The starting design is a 66-residue helical minibinder directed at a hemolysin-type calcium-binding repeat-containing protein from Kibdelosporangium. All structures and binding effects here are computed predictions, and none is measured.

Target: MPAPLTQLLAVVVASSGLFPVTAEPSNPLECTILGTPGADYLRGTPGDDVICGLEGNDVQLGRDGNDVLIGGPGRDILVGGPGNDELFGDDGNDVLLDTEGIGFENGGDGTDHCIGIGGTAFVRCERVITLPYQEWERAAG

Starting binder: QYITKKQFKLIMEPILENVKDSEKYDQFKEAYNEIMRKLGKFKGGKISSRELREIIYDMMANVFLQ

Structure prediction before any mutation:
């Protein structure tokens, strides 16, 4: 009981200037959307998000904005959406998909499939599918 | 950005493998098969990147939220 209340404390830290570095390890990545240790379905906002799945086999949808998607351990599916997104699969066999912007995809450990467009940076992706930047958007306009 | 039927299959296969243990896998697989059939008969076998995203969003929502 008292130990959780000493974290009261994070409130106190805000007012006292104590422990900003160690205040809340439960969200150390400044996640704007935080999952659970179980399988989650997480949707971002139209703005810039940091989505953290934690453990479990998660599905993360960034939507519009320049998002950071972090799968965590497990078999994850990360879909960046429109914008320049950064996708991190971390541990497990992940699927990283960002076909609507030039971004960054890091599969991490395990066997990962990474799908993006030309110009996207791919790191630790065991299978990469690079789709050409389509001129149809320019020509169709 | 256009995705051919072949590219759509290549993108979706790892997703299908990733969700094969879901209790709703059969629903996901059936949705995938229906889209593949439509691509084979209509649209010249192409979809846009926006359509791909909306397909994936819809399939994931239907599988996980129903």

The binder lays helices 1 and 3 across the target's strands and adjoining loops. From helix 1, Ile11, Pro14 and Ile15 cover target Leu97, His113 and Val95, while Asn18 hydrogen-bonds to the target backbone. From helix 3, Met60, Phe64 and Leu65 gather around target Tyr41. Binder Asp21 and Arg53 form salt bridges with target Arg75 and Glu100, respectively. This design is the first parent, the running best against which a trial is compared.

With I3H+L52A, the binder's predicted hold on the target is about unchanged. His3 only grazes target Leu131, where isoleucine sat snugly, and Ala52 gives up a faint contact with target Thr99. Both contacts seem dispensable here, and the parent stays.

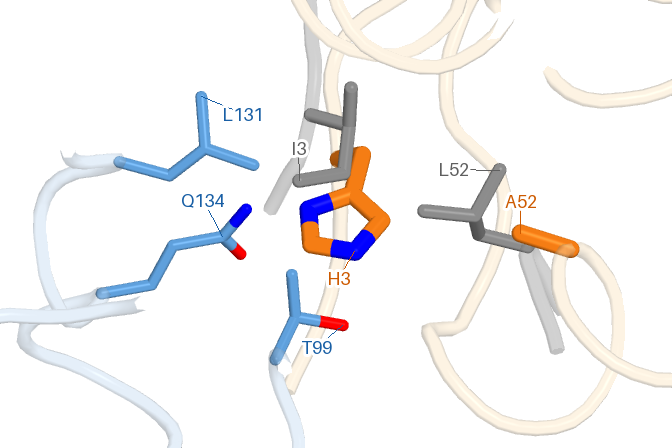
I3H+L52A near target Thr99, Leu131 and Gln134, with old side chains gray, new ones orange and target residues blue. In every panel, a dashed line is a polar contact in that particular model; some don't hold up in repeat predictions, and the text doesn't count them.

The Q1E+V19L+L39I variant's affinity probably rises above the parent's. The longer Leu19 settles against target Ile77, which valine hardly reached. Glu1 loses a hydrogen bond to the backbone of target Pro132, and position 39 stays off the interface. Better hydrophobic packing at 19 is a plausible cause, though not isolated. All three swaps are carried forward.

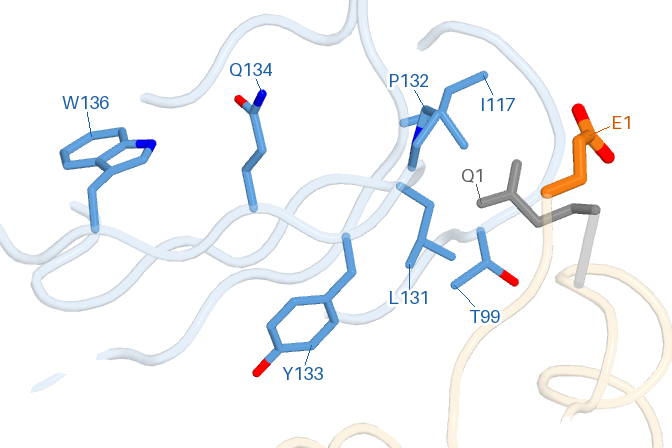
Q1E beside target Leu131, Pro132, Tyr133 and Gln134.

If Y2L+L10K+R53N were made, binding would probably be little affected. Asn53 replaces arginine's salt bridge to target Glu100 with a hydrogen bond, and binder Arg50 comes against that glutamate, perhaps compensating. Neither Leu2 nor Lys10 makes a lasting contact. The parent is kept.

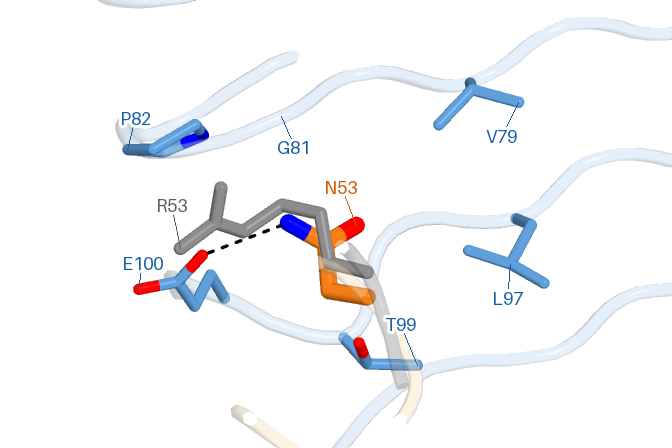
R53N near target Gly81, Pro82 and Glu100.

Carrying I3T+P14K+S49A, the binder is predicted to attach far less firmly. No reliable placement emerges, so the new contacts are unknown. Binder Pro14 had rested on target Val95 and His113, whereas Ile3 and Ser49 only skimmed the surface. A long, charged lysine may suit proline's spot poorly. The swaps are dropped.

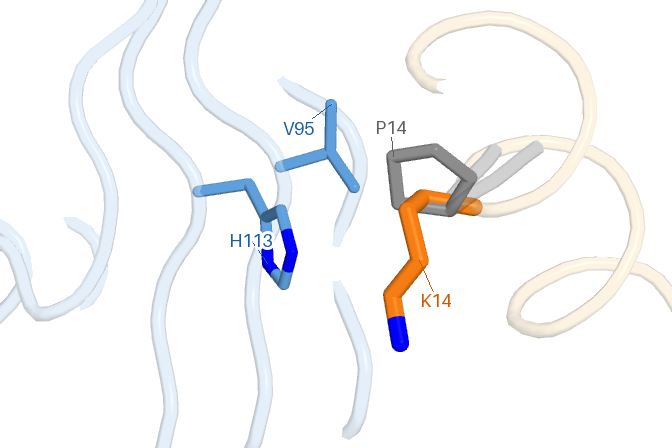
P14K with target Val95 and His113.

The S49K+Y57E pair enhances predicted affinity. Lys49 lies against target Ile117 and Leu131, as lysine's long hydrocarbon stem allows, and makes a backbone hydrogen bond with target Thr99. Glu57 gives up tyrosine's contact with target Arg63. Binder Thr4, Gln7 and Leu10 also gain hydrogen bonds to target Gln134, Tyr133 and Trp136, respectively. The credit cannot be divided, and both swaps join the parent.

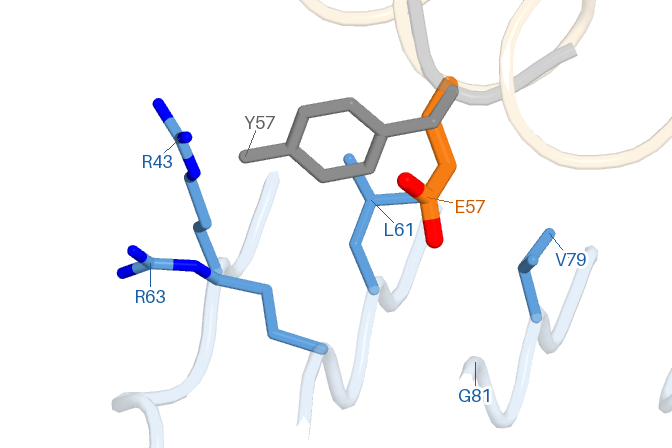
Y57E among target Leu61, Arg63, Val79 and Gly81.

One would expect the I11H+F64Y variant to bind far more weakly than the parent. It cannot be positioned with confidence. In the parent, Ile11 meets target Ile115 and Phe64 meets target Tyr41. A polar histidine on a hydrophobic patch is a reasonable suspect, but this trial alone cannot separate the swaps. Neither is kept.

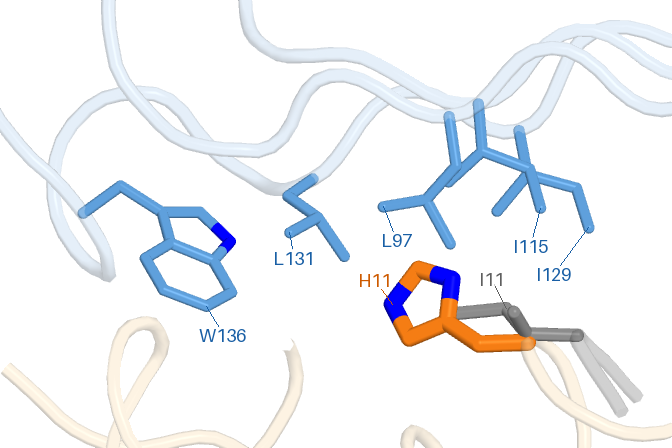
I11H near target Leu97, Ile115, Ile129 and Leu131.

With E1R+K49H+M60Y, the modelled hold loosens greatly. Arg1 reaches target Pro132 and Trp136, and His49 hydrogen-bonds to the target backbone but leaves target Ile117. Tyr60 meets target Tyr41 while losing methionine's contacts with target Leu61 and Ile77, so a rigid ring may fit here less well than a flexible chain. The hydrogen bonds from binder residues 4, 7 and 10 also vanish. The parent stands.

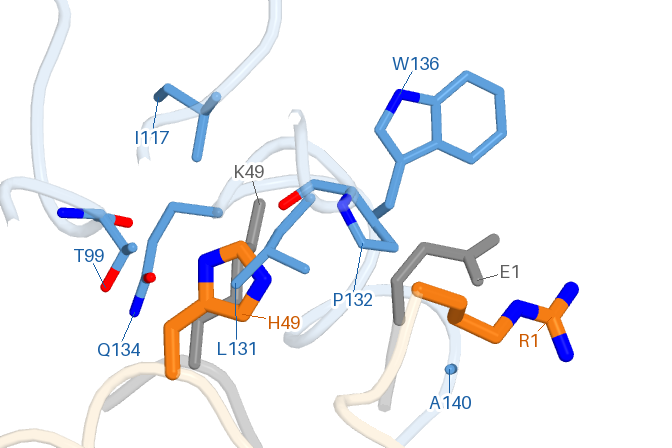
K49H and E1R near target Thr99, Ile117, Leu131, Pro132 and Trp136.

The I3M+I15T+L65M variant's affinity probably sinks below the parent's. Met3 keeps the contact with target Leu131, and Met65 spreads from target Tyr41 and Arg43 onto Leu42 and Leu61. The smaller, more polar Thr15, however, leaves target Val95 for Ile77, and the same hydrogen bonds disappear. These losses may outweigh Met65's wider reach, and nothing is carried forward.

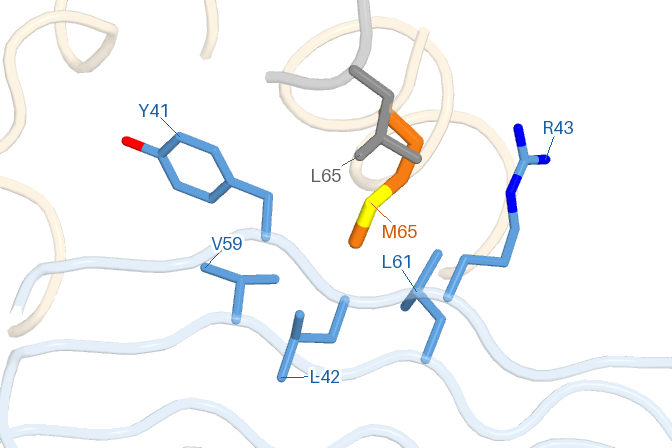
L65M among target Tyr41, Leu42, Arg43 and Leu61.

If Y2H+P14R+R53I were made, binding would probably be severely compromised. Arg14 keeps target His113 but loses Val95 and Trp136, and brings its positive charge near target Arg127, where repulsion is likely. Ile53 cannot pair with target Glu100, His2 finds no stable partner, and the binder shifts. The parent is retained.

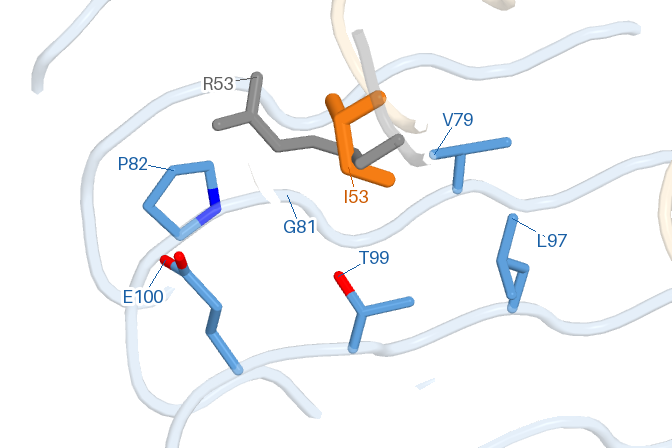
R53I near target Val79, Gly81, Thr99 and Glu100.

Carrying Y2E+L10E+E57Y, the binder is expected to attach much less firmly. Glu2 only brushes target Pro132, and Glu10 loses leucine's packing and backbone hydrogen bond with target Trp136. The restored Tyr57 makes broad contact with target Leu61, Arg63, Val79 and Gly81, so a larger local footprint does not guarantee a better design. The variant is set aside.

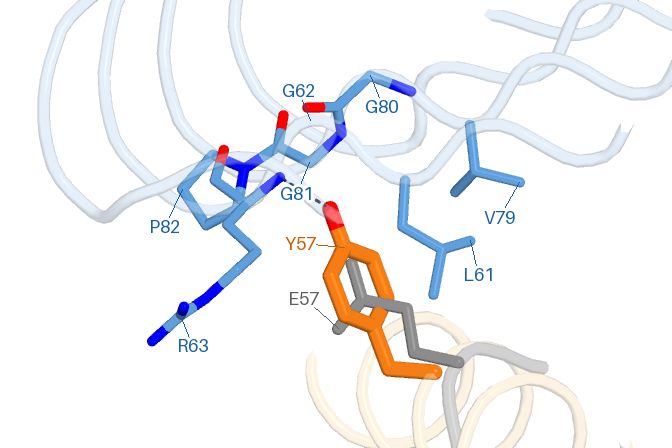
E57Y among target Leu61, Arg63, Val79 and Gly81.

The D21E+R53D pair is roughly neutral for predicted affinity. Glu21 loses the salt bridge to target Arg75. Asp53 hydrogen-bonds to target Thr99 but sits near the like-charged target Glu100. The binder shifts, and its first two residues gain contacts with target Tyr133, Gln134 and Trp136, which may compensate. Neither salt bridge appears essential, and the parent stays.

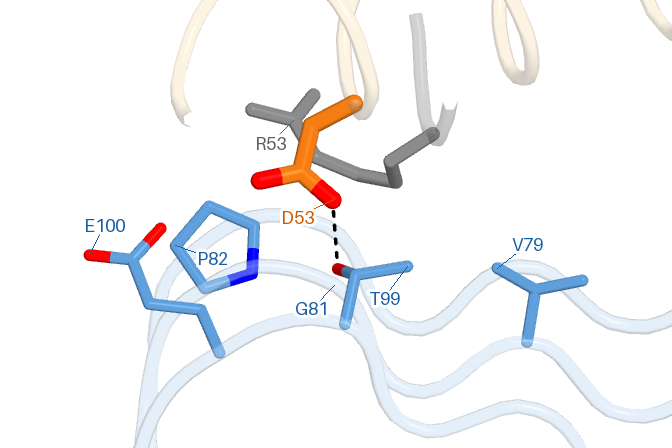
R53D near target Pro82, Thr99 and Glu100.

One would expect the E1Q+L10K+F64Y variant to bind more tightly than the parent. The restored Gln1 rests on target Pro132. Lys10 trades target Trp136 for a salt bridge with target Glu135, despite the nearby positive Arg127. Tyr64 keeps target Tyr41 and adds Val59. Lys10 brought no evident gain in an earlier combination, so context may matter. Tyr64's acceptance here points to His11 as the likelier cause of that pair's loss. This variant becomes the parent.

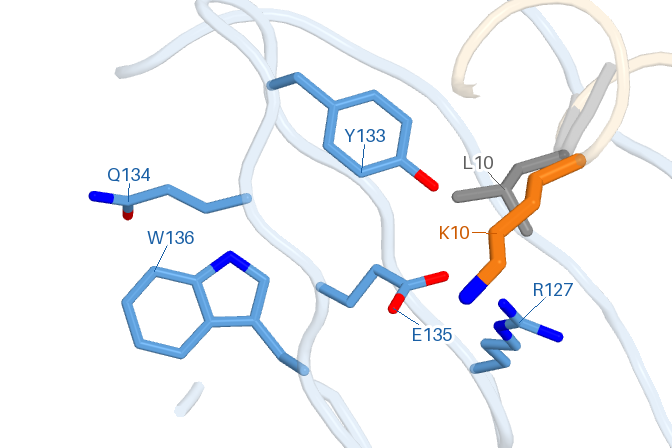
L10K near target Arg127, Glu135 and Trp136.

With D21L+K49L, the predicted hold stays about the same. Leu21 forfeits the salt bridge to target Arg75, again with no apparent cost. Leu49 preserves both the backbone hydrogen bond with target Thr99 and the contact with target Leu131, suggesting that lysine's charge is unnecessary there. The parent is unchanged.

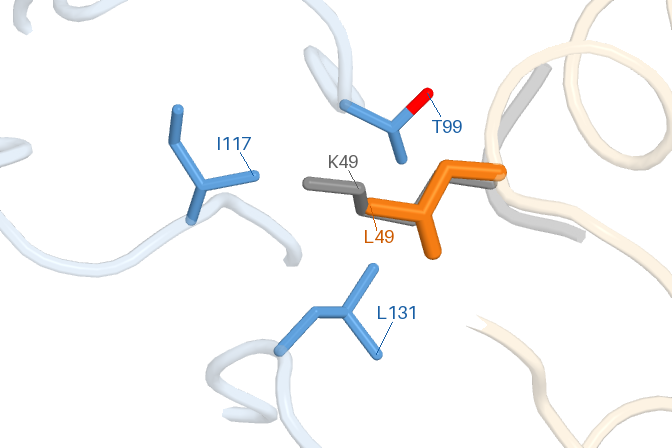
K49L near target Thr99, Ile117 and Leu131.

The Q1F+I3P variant's affinity probably falls far below the parent's. Phe1 moves from target Pro132 to Gln134, and Pro3 loses target Leu131. Farther off, binder Leu52 and Met60 lose target Thr99 and Tyr41, respectively. Since His3 was tolerated with little contact, proline's backbone restriction may matter, but the contacts do not explain so large a drop. Both swaps are discarded.

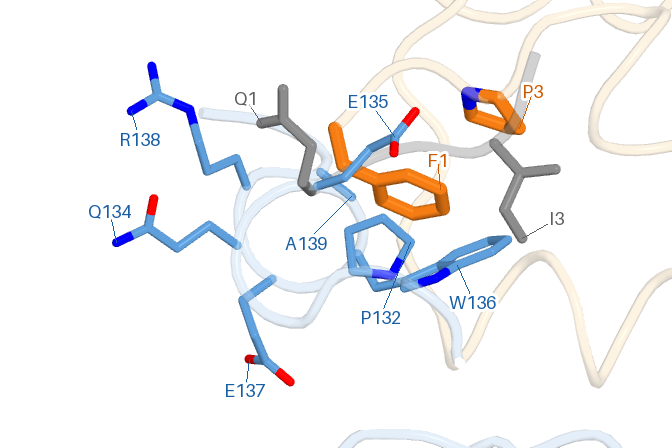
Q1F+I3P beside the target stretch from Pro132 to Ala139.

If P14S+R50M were made, binding would probably be weakened. Ser14 hydrogen-bonds to target His113, but both it and binder Ile15 lose target Val95. Met50, like arginine before it, scarcely reaches target Glu100. The new hydrogen bond seems a poor exchange for hydrophobic cover, and the parent remains.

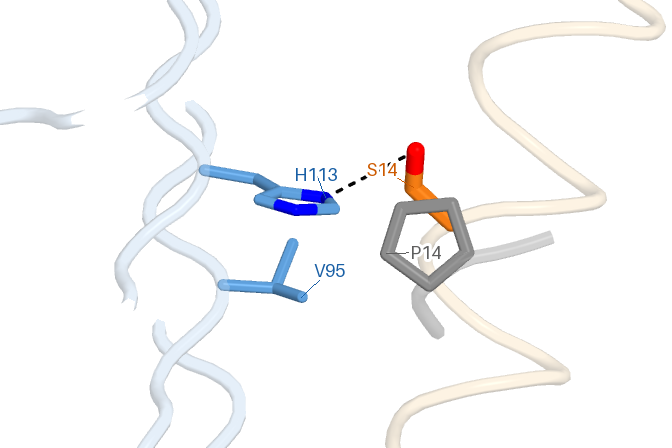
P14S with target Val95 and His113.

Carrying P14N+M60N, the binder is predicted to attach far less firmly. No dependable arrangement of the complex is found. Polar amides replace both Pro14, over target Val95 and His113, and Met60, over target Tyr41, Val59 and Ile77, plausibly weakening the grip of both helices at once. Neither swap is adopted.

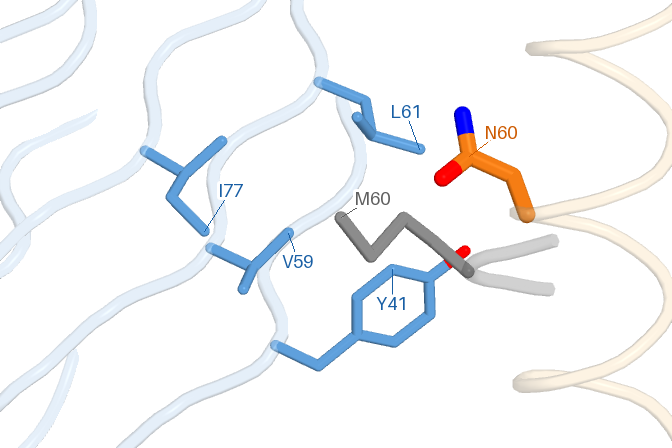
M60N near target Tyr41, Val59, Leu61 and Ile77, with the variant laid onto the parent's pose.

The best design overall is therefore the parent produced by E1Q+L10K+F64Y. It differs from the start by L10K+V19L+L39I+S49K+Y57E+F64Y, has a confidently modelled interface and is predicted to bind far better.

Final binder: QYITKKQFKKIMEPILENLKDSEKYDQFKEAYNEIMRKIGKFKGGKISKRELREIIEDMMANVYLQ

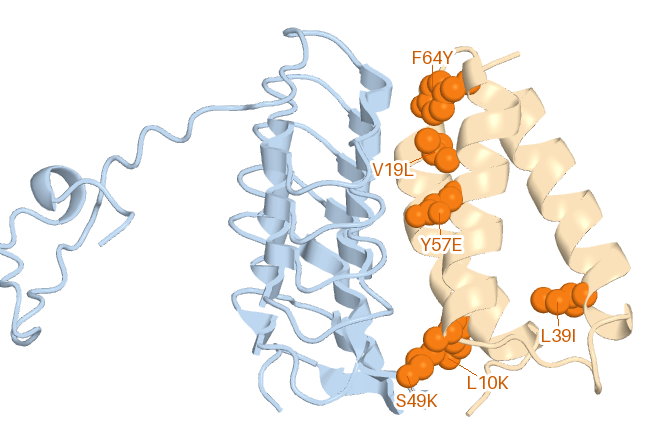
The final complex, with the target pale blue, the binder pale orange and side chains that differ from the start as orange spheres.

The predictions favor nonpolar cover of this target's strands, although swaps always came in groups and each preference is an inference. On binder helix 1, that means Pro14 and Ile15 over target Val95, Leu19 against target Ile77, and a hydrophobic Ile11. Binder Asn18, never varied, supplies hydrogen bonds to the target backbone. On helix 3, they favor flexible Met60 over target Val59 and Ile77, an aromatic ring at 64 beside target Tyr41, and lysine or leucine at 49 against target Leu131.

At the edges, binder Lys10 and Glu57 accompany predicted gains, while position 21 tolerates losing its salt bridge and position 53 accepts several polar side chains. The predictions argue against replacing Pro14 or Met60, since every variant doing so fares worse, and they warn against polar residues at 11 or 15 and against the Phe1 and Pro3 combination.